# Fitting a nanobody to a tryptophan-bearing helix

A single tryptophan gives this site its character: a broad, flat aromatic side chain on a target helix, with charged and oily neighbors around it. The target is an AraC family transcriptional regulator from Nocardiaceae, and the sequence shown may be one domain of it. The binder is a nanobody of 118 residues. Nobody has measured binding here; the structures and the effects described are all the output of a prediction model.

Target sequence: MSHDEIVIKSVPGVRVAELTGTAGGFDPERIGPVVKPLFGALMDGLADAGIEGVGPAVAYYERTPVGEDVVVHAGIPVSPEVRSGRGFAVLDLPEIPRAATLVYRGAMEHVLPAWRSLEQWIDENGYRADGPARERYLVYTENPDDWVTELQVPVTAS

Starting nanobody sequence: QVKLEESGGGLVQAGGSLRLSCAASGSINSIQIMGWFRQAPGKEREFVADIETGDGETYYADSVKGRFTIYRDNYKNTVYLQMNSLKPEDTAVYYCNAFVLVLLESYWGQGTQVTVSS

The predicted pose of the binder on its target:
């Protein structure tokens, strides 16, 4: 099942407008309440600045060195001409030369098995994770069961 | 680091029941999924059941739905697999597994043998 959906590919670098927040853990029920307001605030800030998003939103996550807290990064791709913004950061997410990717279909509260399948594939196929993973939200509608999210893990040969 | 210890395997007649236990220790707050896989002789390891540590959502392989139940004791950091209506094809070594998302790593127990005789 998940093996048929996993693809190694390059992911181009992208300029994003970004906001960050902190969650108490990696569970979807702890991440969702943090990331949703961040994207809301980010969309408001872009609208106020007259800046249009130019691609699917992206999230990525970092664990703090101590404890269980997670830094949540919410990003919306913007044109390379955008240099700065009021109320959000503008930065370049780097290219990922090799990413293991899996397309997950469904509501995000059920995403953990997809991440587990991707990790197992990476290990079984002679790779290791090499950088922060990303979620790229390809389809985002009023019905969460119709959502489509690409999971991306930077990898290197182990 | 996460350490897993399984127990509860054994020999049982077809139609019988067993309960497997898996106790987790170490960095247990980092675990997002605990679950069970099994491997019969000469076969590849296969998924049996998962439970998410956050909301308690469960997932089962089709071959065990309705017969097996996974559940968790939060106080003991222990996951159980209740196996009912056992069949000879359930004979396998059963492995506990824990998934830590932030590390993109799984941890495995040493396995416990389940043998179902006719």
């Amino acid at each position: 099942m998940s093996h048929d959906e996993i693809v190694i590919k390059s992911v181009p670098g992208v300029r994003v407008a970004e906001l960050t927040g902190t969650a108490g853990g990696f569970d979807p029920e702890r991440i969702g309440p943090v990331v949703k307001p961040l994207f809301g605030a980010l969309m408001d800030g872009l609208a106020d600045a007259g800046i249009e998003g130019v691609g699917p939103a992206v999230a990525y996550y970092e664990r703090t060195p101590v404890g269980e807290d997670v830094v949540v990064h919410a990003g919306i791709p913007v044109s390379p001409e955008v240099r700065s913004g009021r109320g959000f950061a503008v930065l370049d997410l780097p290219e990922i030369p090799r990413a293991a990717t899996l397309v997950y279909r469904g509501a995000m509260e059920h995403v953990l098995p997809a991440w587990r399948s991707l990790e197992q594939w990476i290990d079984e196929n002679g790779y290791r994770a090499d950088g922060p993973a990303r979620e790229r939200y390809l389809v985002y509608t009023e019905n969460p069961d119709d959502w489509v999210t690409e999971l991306q893990v930077p990898v290197t040969a182990s | 680091q996460v350490k897993l210890e399984e127990s509860g395997g054994g020999l049982v007649q077809a139609g019988g029941s067993l309960r497997l236990s898996c106790a987790a220790s170490g960095s247990i707050n980092s675990i997002q999924i605990m679950g069970w896989f099994r491997q019969a002789p000469g076969k590849e390891r296969e998924f049996v059941a998962d439970i998410e540590t956050g909301d308690g959502e469960t997932y089962y392989a089709d071959s065990v739905k309705g017969r097996f139940t996974i559940y968790r004791d939060n106080y003991k950091n222990t996951v159980y697999l209740q196996m009912n209506s056992l069949k000879p094809e359930d004979t396998a070594v059963y492995y506990c597994n824990a998934f830590v998302l932030v590390l993109l790593e799984s941890y495995w127990g040493q396995g416990t043998q389940v043998t179902v005789s006719s």

Numbering runs sequentially along each chain, so the nanobody numbers don't follow an antibody scheme. The tryptophan is target W115. It shares its helix with L112, R116 and E119, while F26 lies on a nearby loop and R63 on a strand. In the starting model, binder F99 and L101, both in CDR3, lie against W115. Binder D50 in CDR2 pairs with R116, and binder I33 in CDR1 rests on L112 and R116. Each candidate below is compared with the template, meaning the best design so far.

## 1. S30Y in CDR1

This candidate replaced the small serine at binder position 30 with tyrosine, and it was predicted to bind worse than the template, which stayed as it was. S30 had only a slight contact with target E68. The model did not settle on a placement for Y30, so its new contacts can't be read. The much larger side chain may simply fit poorly at this edge.

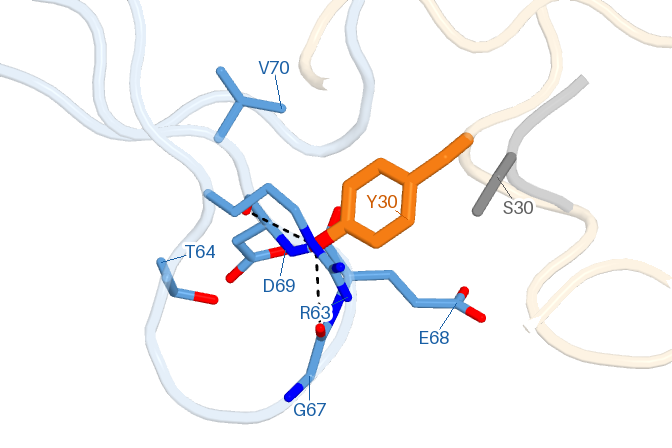
The binder substitution S30Y, with the old side chain in gray, the new one in orange, and target residues R63, T64, G67, E68, D69 and V70 in blue. Dashes in these pictures mark polar contacts in a single prediction; only those that persist from model to model count as bonds in the text.

## 2. Y59F in CDR2

Y59F removed one hydroxyl group from the binder and was expected to hurt binding; the template did not change. Y59 had rested against target P113, a contact that phenylalanine could in principle keep. The variant's placement was unclear, and the listed contacts don't explain the result. The lost polarity may matter.

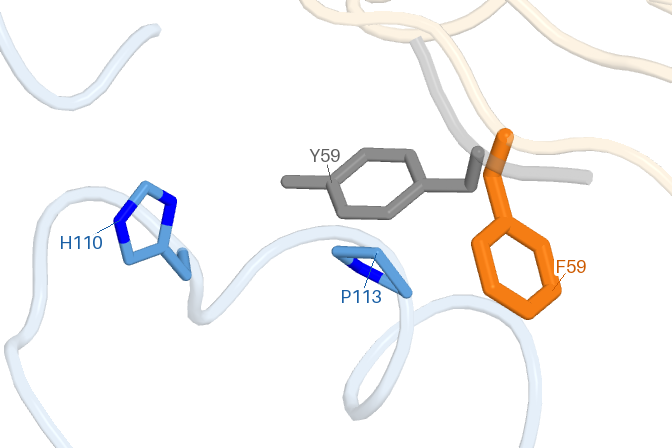
The binder substitution Y59F, shown near target residues H110 and P113.

## 3. G35F in CDR1

Here phenylalanine took the place of glycine 35, and the candidate was predicted to bind worse, leaving the template in place. G35 sits beside target R116 with only a marginal contact. No reliable placement emerged for F35. A likely reason is size: a bulky ring was added where there had been no side chain at all.

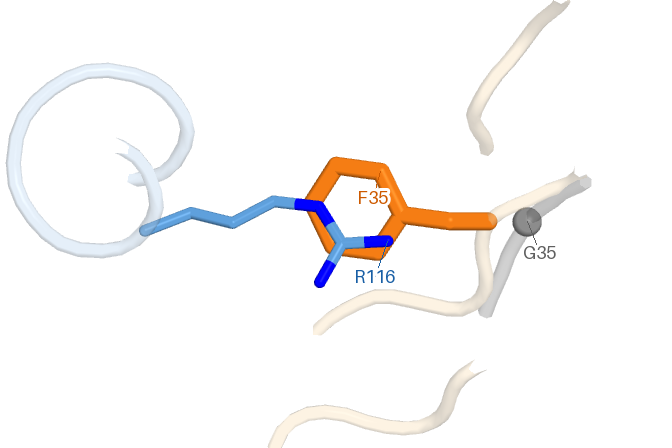
The binder substitution G35F, laid onto the earlier design's pose, with target residue R116.

## 4. F99L in CDR3

F99L exchanged an aromatic ring for a smaller, still oily side chain, and the prediction was worse binding. The template kept F99, which touches W115, R116 and E119 on the target helix. The model gave no dependable position for L99. Leucine lacks the flat ring that suits a tryptophan neighbor, which may account for the loss.

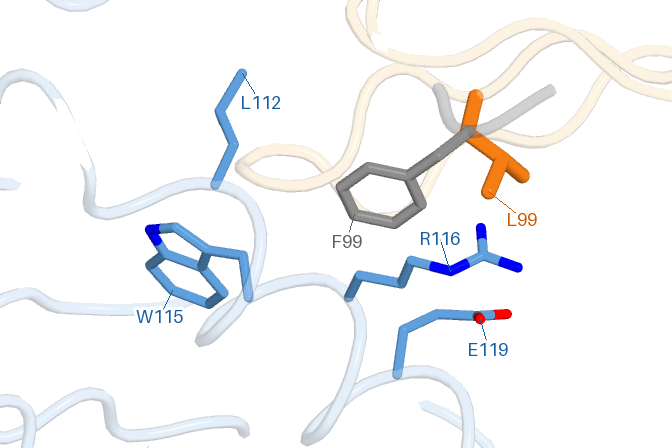
The binder substitution F99L, shown with target residues L112, W115, R116 and E119.

## 5. Q32W in CDR1 with F99S in CDR3

This candidate combined two binder substitutions, Q32W and F99S, and was expected to hurt binding, so neither was carried forward. Q32 had touched target F26 and L112, while F99 had covered W115, R116 and E119. Neither new side chain could be placed with confidence. Serine is too small and polar to replace the ring of F99, a plausible contribution, but the pair can't be separated.

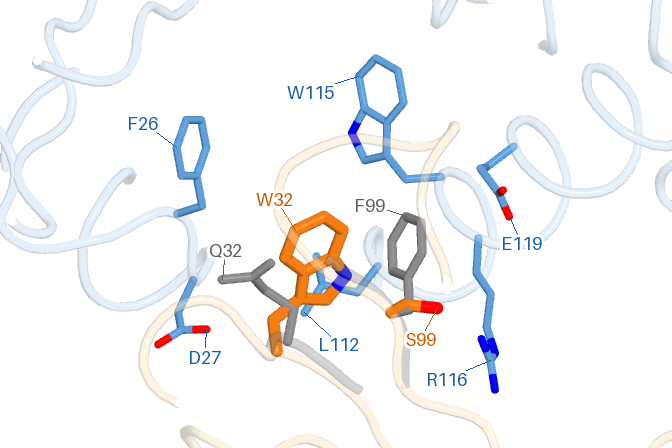
The binder substitutions Q32W and F99S, laid onto the earlier design's pose, with target residues F26, D27, L112, W115, R116 and E119.

## 6. G54A in CDR2

With G54A, a single methyl group was added to the binder, and predicted binding was about the same; the template was kept. G54 had grazed target D27 and E29, and A54 made a firmer contact with D27. So small a nonpolar group probably has little to offer an acidic residue.

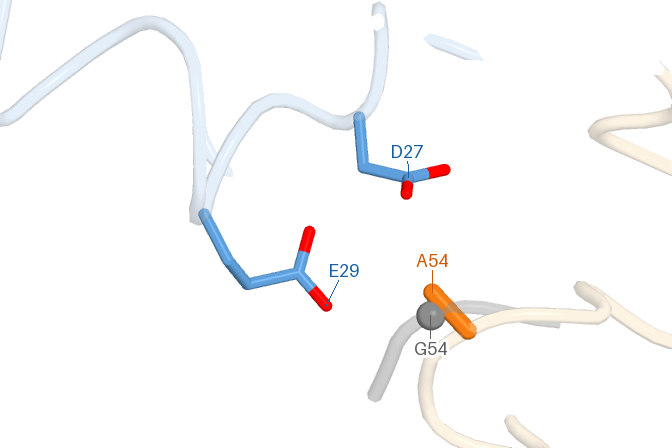
The binder substitution G54A, shown near target residues D27 and E29.

## 7. Q32L in CDR1

Q32L, this time on its own, turned a polar binder side chain into an oily one and was predicted to bind worse. The template therefore kept Q32, with its contacts to target F26 and L112. L32 had no settled placement. Leucine might seem a natural partner for those two oily residues, so the result hints that polarity is useful at this position.

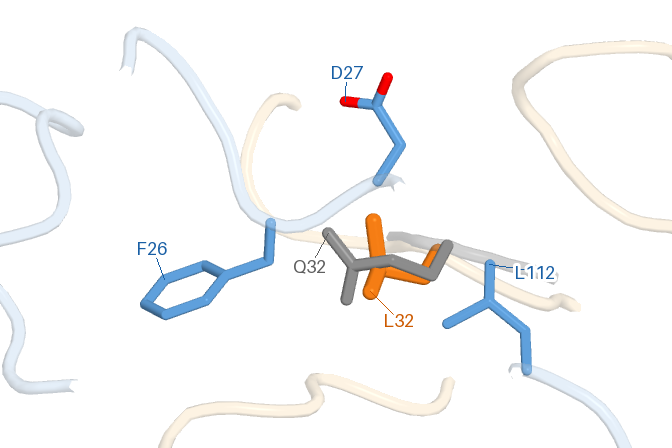
The binder substitution Q32L, shown with target residues F26, D27 and L112.

## 8. L103P in CDR3

L103P placed a proline in the binder's longest loop and was predicted to bind much better, so it became part of the template. Neither L103 nor P103 has a lasting contact with the target. Nearby, V102 gained contacts with target Y61 and E62, while L104 lost its contact with W115. Proline stiffens a backbone, so it may hold the loop in a more favorable shape, though the contacts alone don't explain so large an effect.

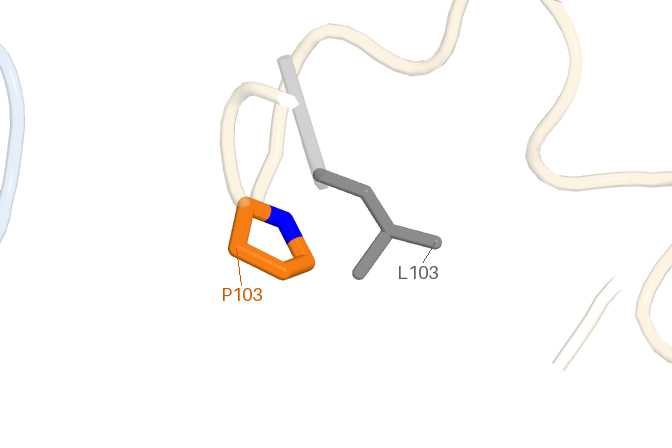
The binder substitution L103P, with no target residue close enough to be drawn.

## 9. S30N in CDR1 with E52G in CDR2

S30N and E52G were made together on the P103 template, and this candidate was predicted to bind much worse. Both were dropped. N30 gained a hydrogen bond and close contact with target R63, but G52 lost the contact that E52 had made with L112. Removing a whole side chain may have cost more than the new bond returned, although the pair doesn't show which substitution did the harm.

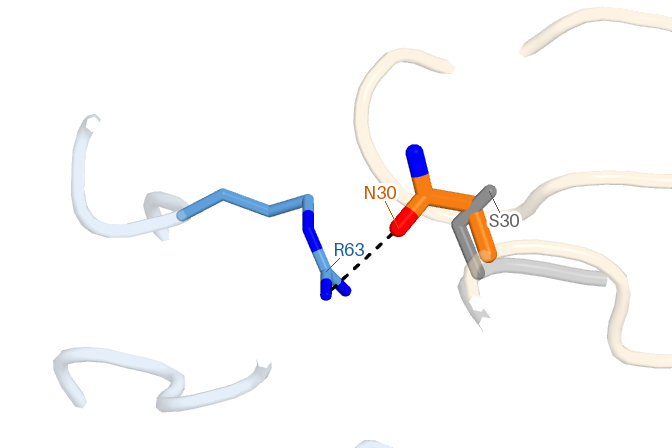
The binder substitution S30N, shown near target residue R63.

## 10. I33T in CDR1

Threonine in place of isoleucine 33 was expected to hurt binding badly, and the template stayed unchanged. I33 lies against target L112 and R116; T33 lost L112 and kept only a faint touch on R116. Threonine is smaller and more polar, which probably makes it a poor partner for leucine.

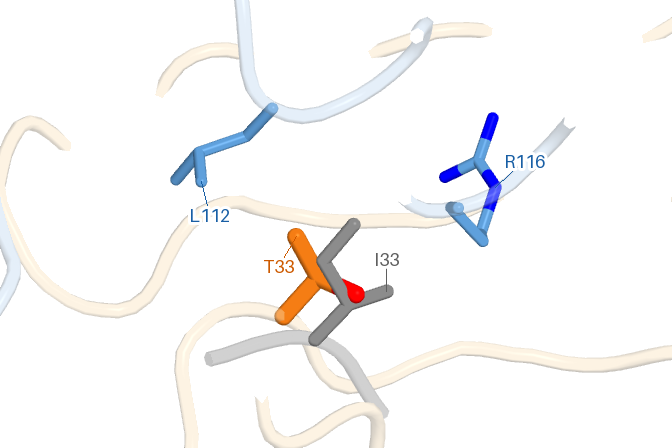
The binder substitution I33T, shown with target residues L112 and R116.

## 11. N29G in CDR1 with F99I in CDR3

This candidate paired N29G with F99I and was predicted to bind much worse, so the template kept both original residues. N29 had a hydrogen bond to target E68, which G29 could not make. I99 still reached R116 and E119 but lost W115. Binder Q32 also lost L112, and the backbone of S106 lost its hydrogen bond to E119, while L104 gained A129. The missing aromatic ring probably contributed, but its share can't be isolated.

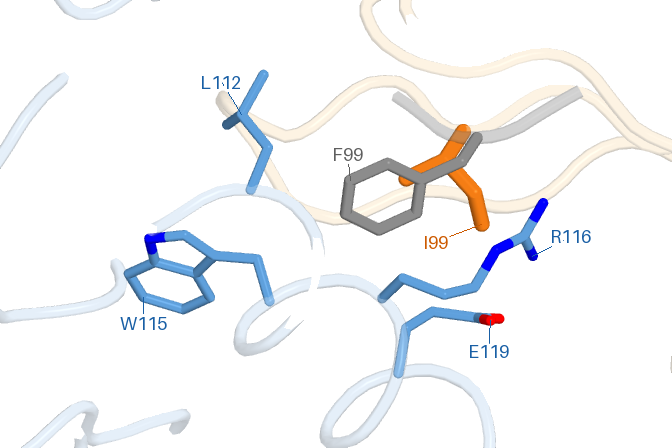
The binder substitution F99I, shown with target residues L112, W115, R116 and E119.

## 12. Q32E in CDR1

Q32E changed a neutral binder side chain to a negative one of similar size. It was predicted to bind better and joined L103P in the template. Where Q32 had touched only L112 in the current template, E32 contacted F26 and L112 and formed a salt bridge with target R63. The backbone of S30 also gained a hydrogen bond to R63. Opposite charges offer a simple likely reason.

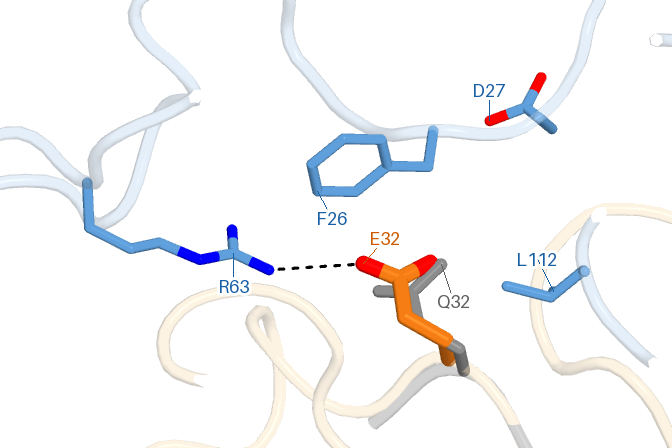
The binder substitution Q32E, shown with target residues F26, D27, R63 and L112.

## 13. E57K in CDR2 with L104F in CDR3

E57K and L104F arrived together, and the candidate was expected to help; both entered the template. E57 had no lasting target contact, whereas K57 formed a hydrogen bond to H110. L104 had touched E119 and V153, and F104 added W115, I122 and A129. The backbone hydrogen bond from S106 to E119 was lost. The wider oily contact of F104 may have helped, but this pair alone can't divide the credit.

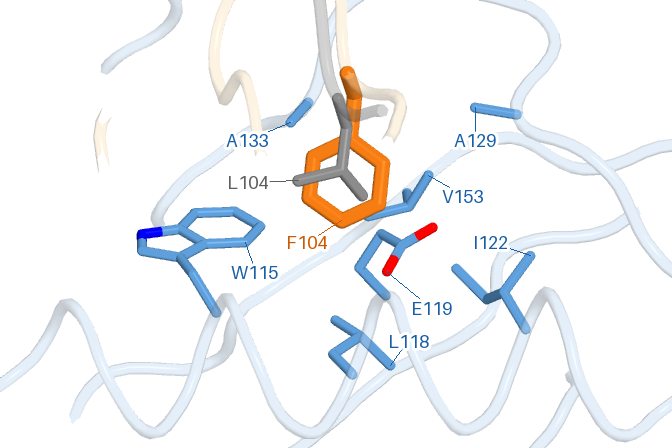
The binder substitution L104F, shown with target residues W115, L118, E119, I122, A129, A133 and V153.

## 14. N97W and V102E in CDR3

The pair N97W and V102E was predicted to bind much worse, and the template kept N97 and V102. N97 had a hydrogen bond to target R116. V102 had contacts with F26, Y61, E62 and R63, plus a backbone hydrogen bond to R63. Neither replacement had a trustworthy placement. Tryptophan is far bulkier than asparagine, and glutamate puts a charge where an oily side chain had been; either could be to blame.

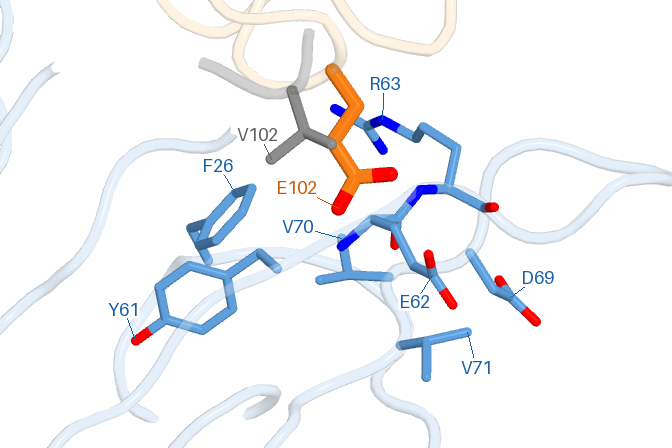
The binder substitution V102E, laid onto the earlier design's pose, with target residues F26, Y61, E62, R63, D69, V70 and V71.

## 15. F104I in CDR3

F104I swapped the ring at binder position 104 for a branched oily side chain and was predicted to bind worse, so F104 remained. I104 still touched target W115, E119 and V153 but lost I122 and A129. The S106 backbone hydrogen bond to E119 returned, without rescuing the prediction. The ring's greater reach is the likely difference.

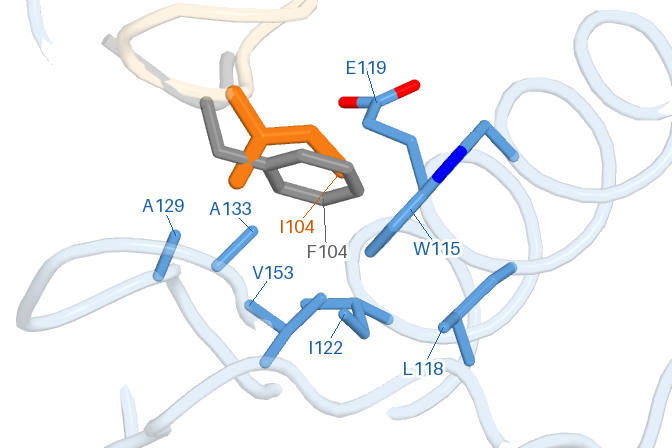
The binder substitution F104I, shown with target residues W115, L118, E119, I122, A129, A133 and V153.

## 16. I33W in CDR1

Tryptophan at binder position 33 was expected to hurt binding badly, and the template kept isoleucine. W33 held on to L112 and R116 and even added E119. Around it, though, E32 lost F26 and its salt bridge with R63, and F37 lost R116. The extra bulk probably disturbed these neighbors.

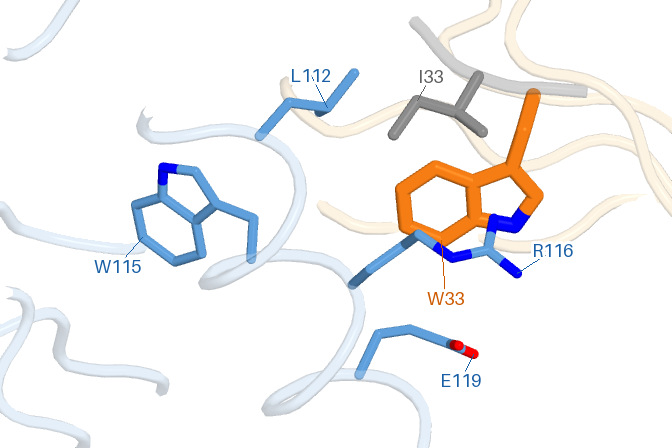
The binder substitution I33W, shown with target residues L112, W115, R116 and E119.

## 17. K57N in CDR2 with S106K in CDR3

K57N and S106K were tested together and predicted to bind much worse; the template was unchanged. N57 lost the hydrogen bond to target H110. K106 formed salt bridges with E119 and D123, but binder R45 lost its own with D123, and V102 lost F26. The new charge pairs may have come at the expense of existing contacts, though the two substitutions can't be judged apart.

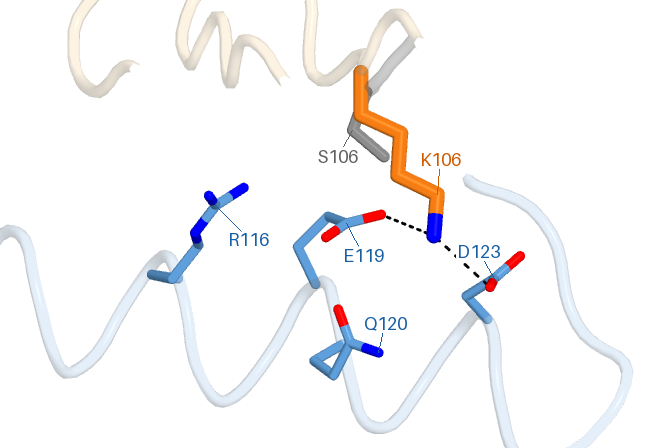
The binder substitution S106K, shown with target residues R116, E119, Q120 and D123.

## 18. G35E in CDR1

G35E gave binder position 35 a negative side chain and was predicted to bind worse, so G35 stayed. E35 did form a salt bridge with target R116, and the S106 backbone regained its hydrogen bond to E119. In exchange, F37 lost R116 and Q120, and R45 lost its salt bridge with D123. Adding a side chain here probably crowds the surroundings.

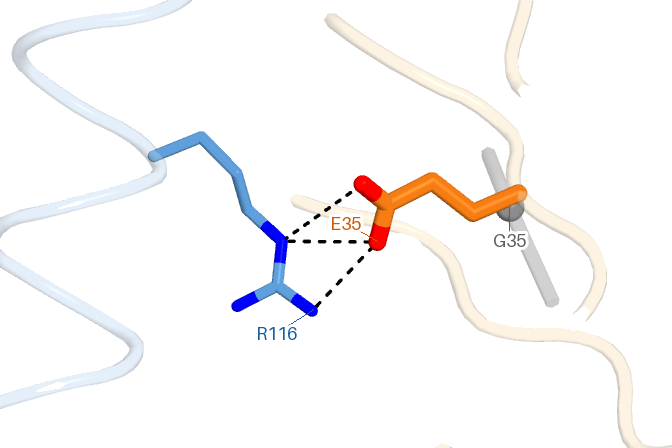
The binder substitution G35E, shown with target residue R116.

## The final design and what this target wants

The best design overall was the template from candidate 13, carrying L103P, Q32E, E57K and L104F. It is predicted to bind much better than the starting nanobody.

Final nanobody sequence: QVKLEESGGGLVQAGGSLRLSCAASGSINSIEIMGWFRQAPGKEREFVADIETGDGKTYYADSVKGRFTIYRDNYKNTVYLQMNSLKPEDTAVYYCNAFVLVPFESYWGQGTQVTVSS

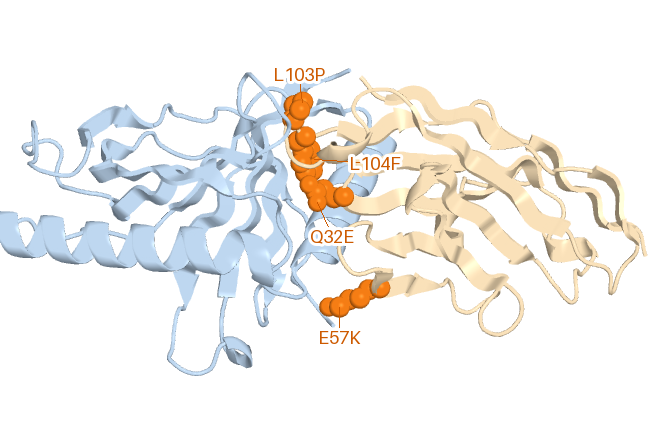
The whole final complex, with the target in pale blue, the binder in pale orange, and the side chains that differ from the start as orange spheres.

The predictions favor aromatic side chains around target W115. At binder position 99, every replacement for phenylalanine came with a worse prediction, though only leucine was tested alone. At position 104, phenylalanine was favored over isoleucine in a direct comparison, and its reach to I122 and A129 is the visible difference.

Next to L112 and R116, binder position 33 seems to want an oily side chain of middling size: threonine gave up contact, and tryptophan disturbed its neighbors. Position 32 favors a negative charge that can meet R63, while leucine was predicted to be worse there. Position 35 is best left as glycine, since both larger residues tried were expected to hurt, even the one that paired with R116.

Other lessons are less certain. Proline at position 103 had a large predicted benefit without touching the target, so loop shape may matter as much as contact. Lysine at 57 can reach H110, but it was never tested alone. E52, N97, V102 and S106 all make contacts in the final model, yet their replacements came only in pairs, so keeping them is a cautious choice. Above all, the predictions warn against judging a substitution by its new bond alone: several gained one while contacts elsewhere were lost.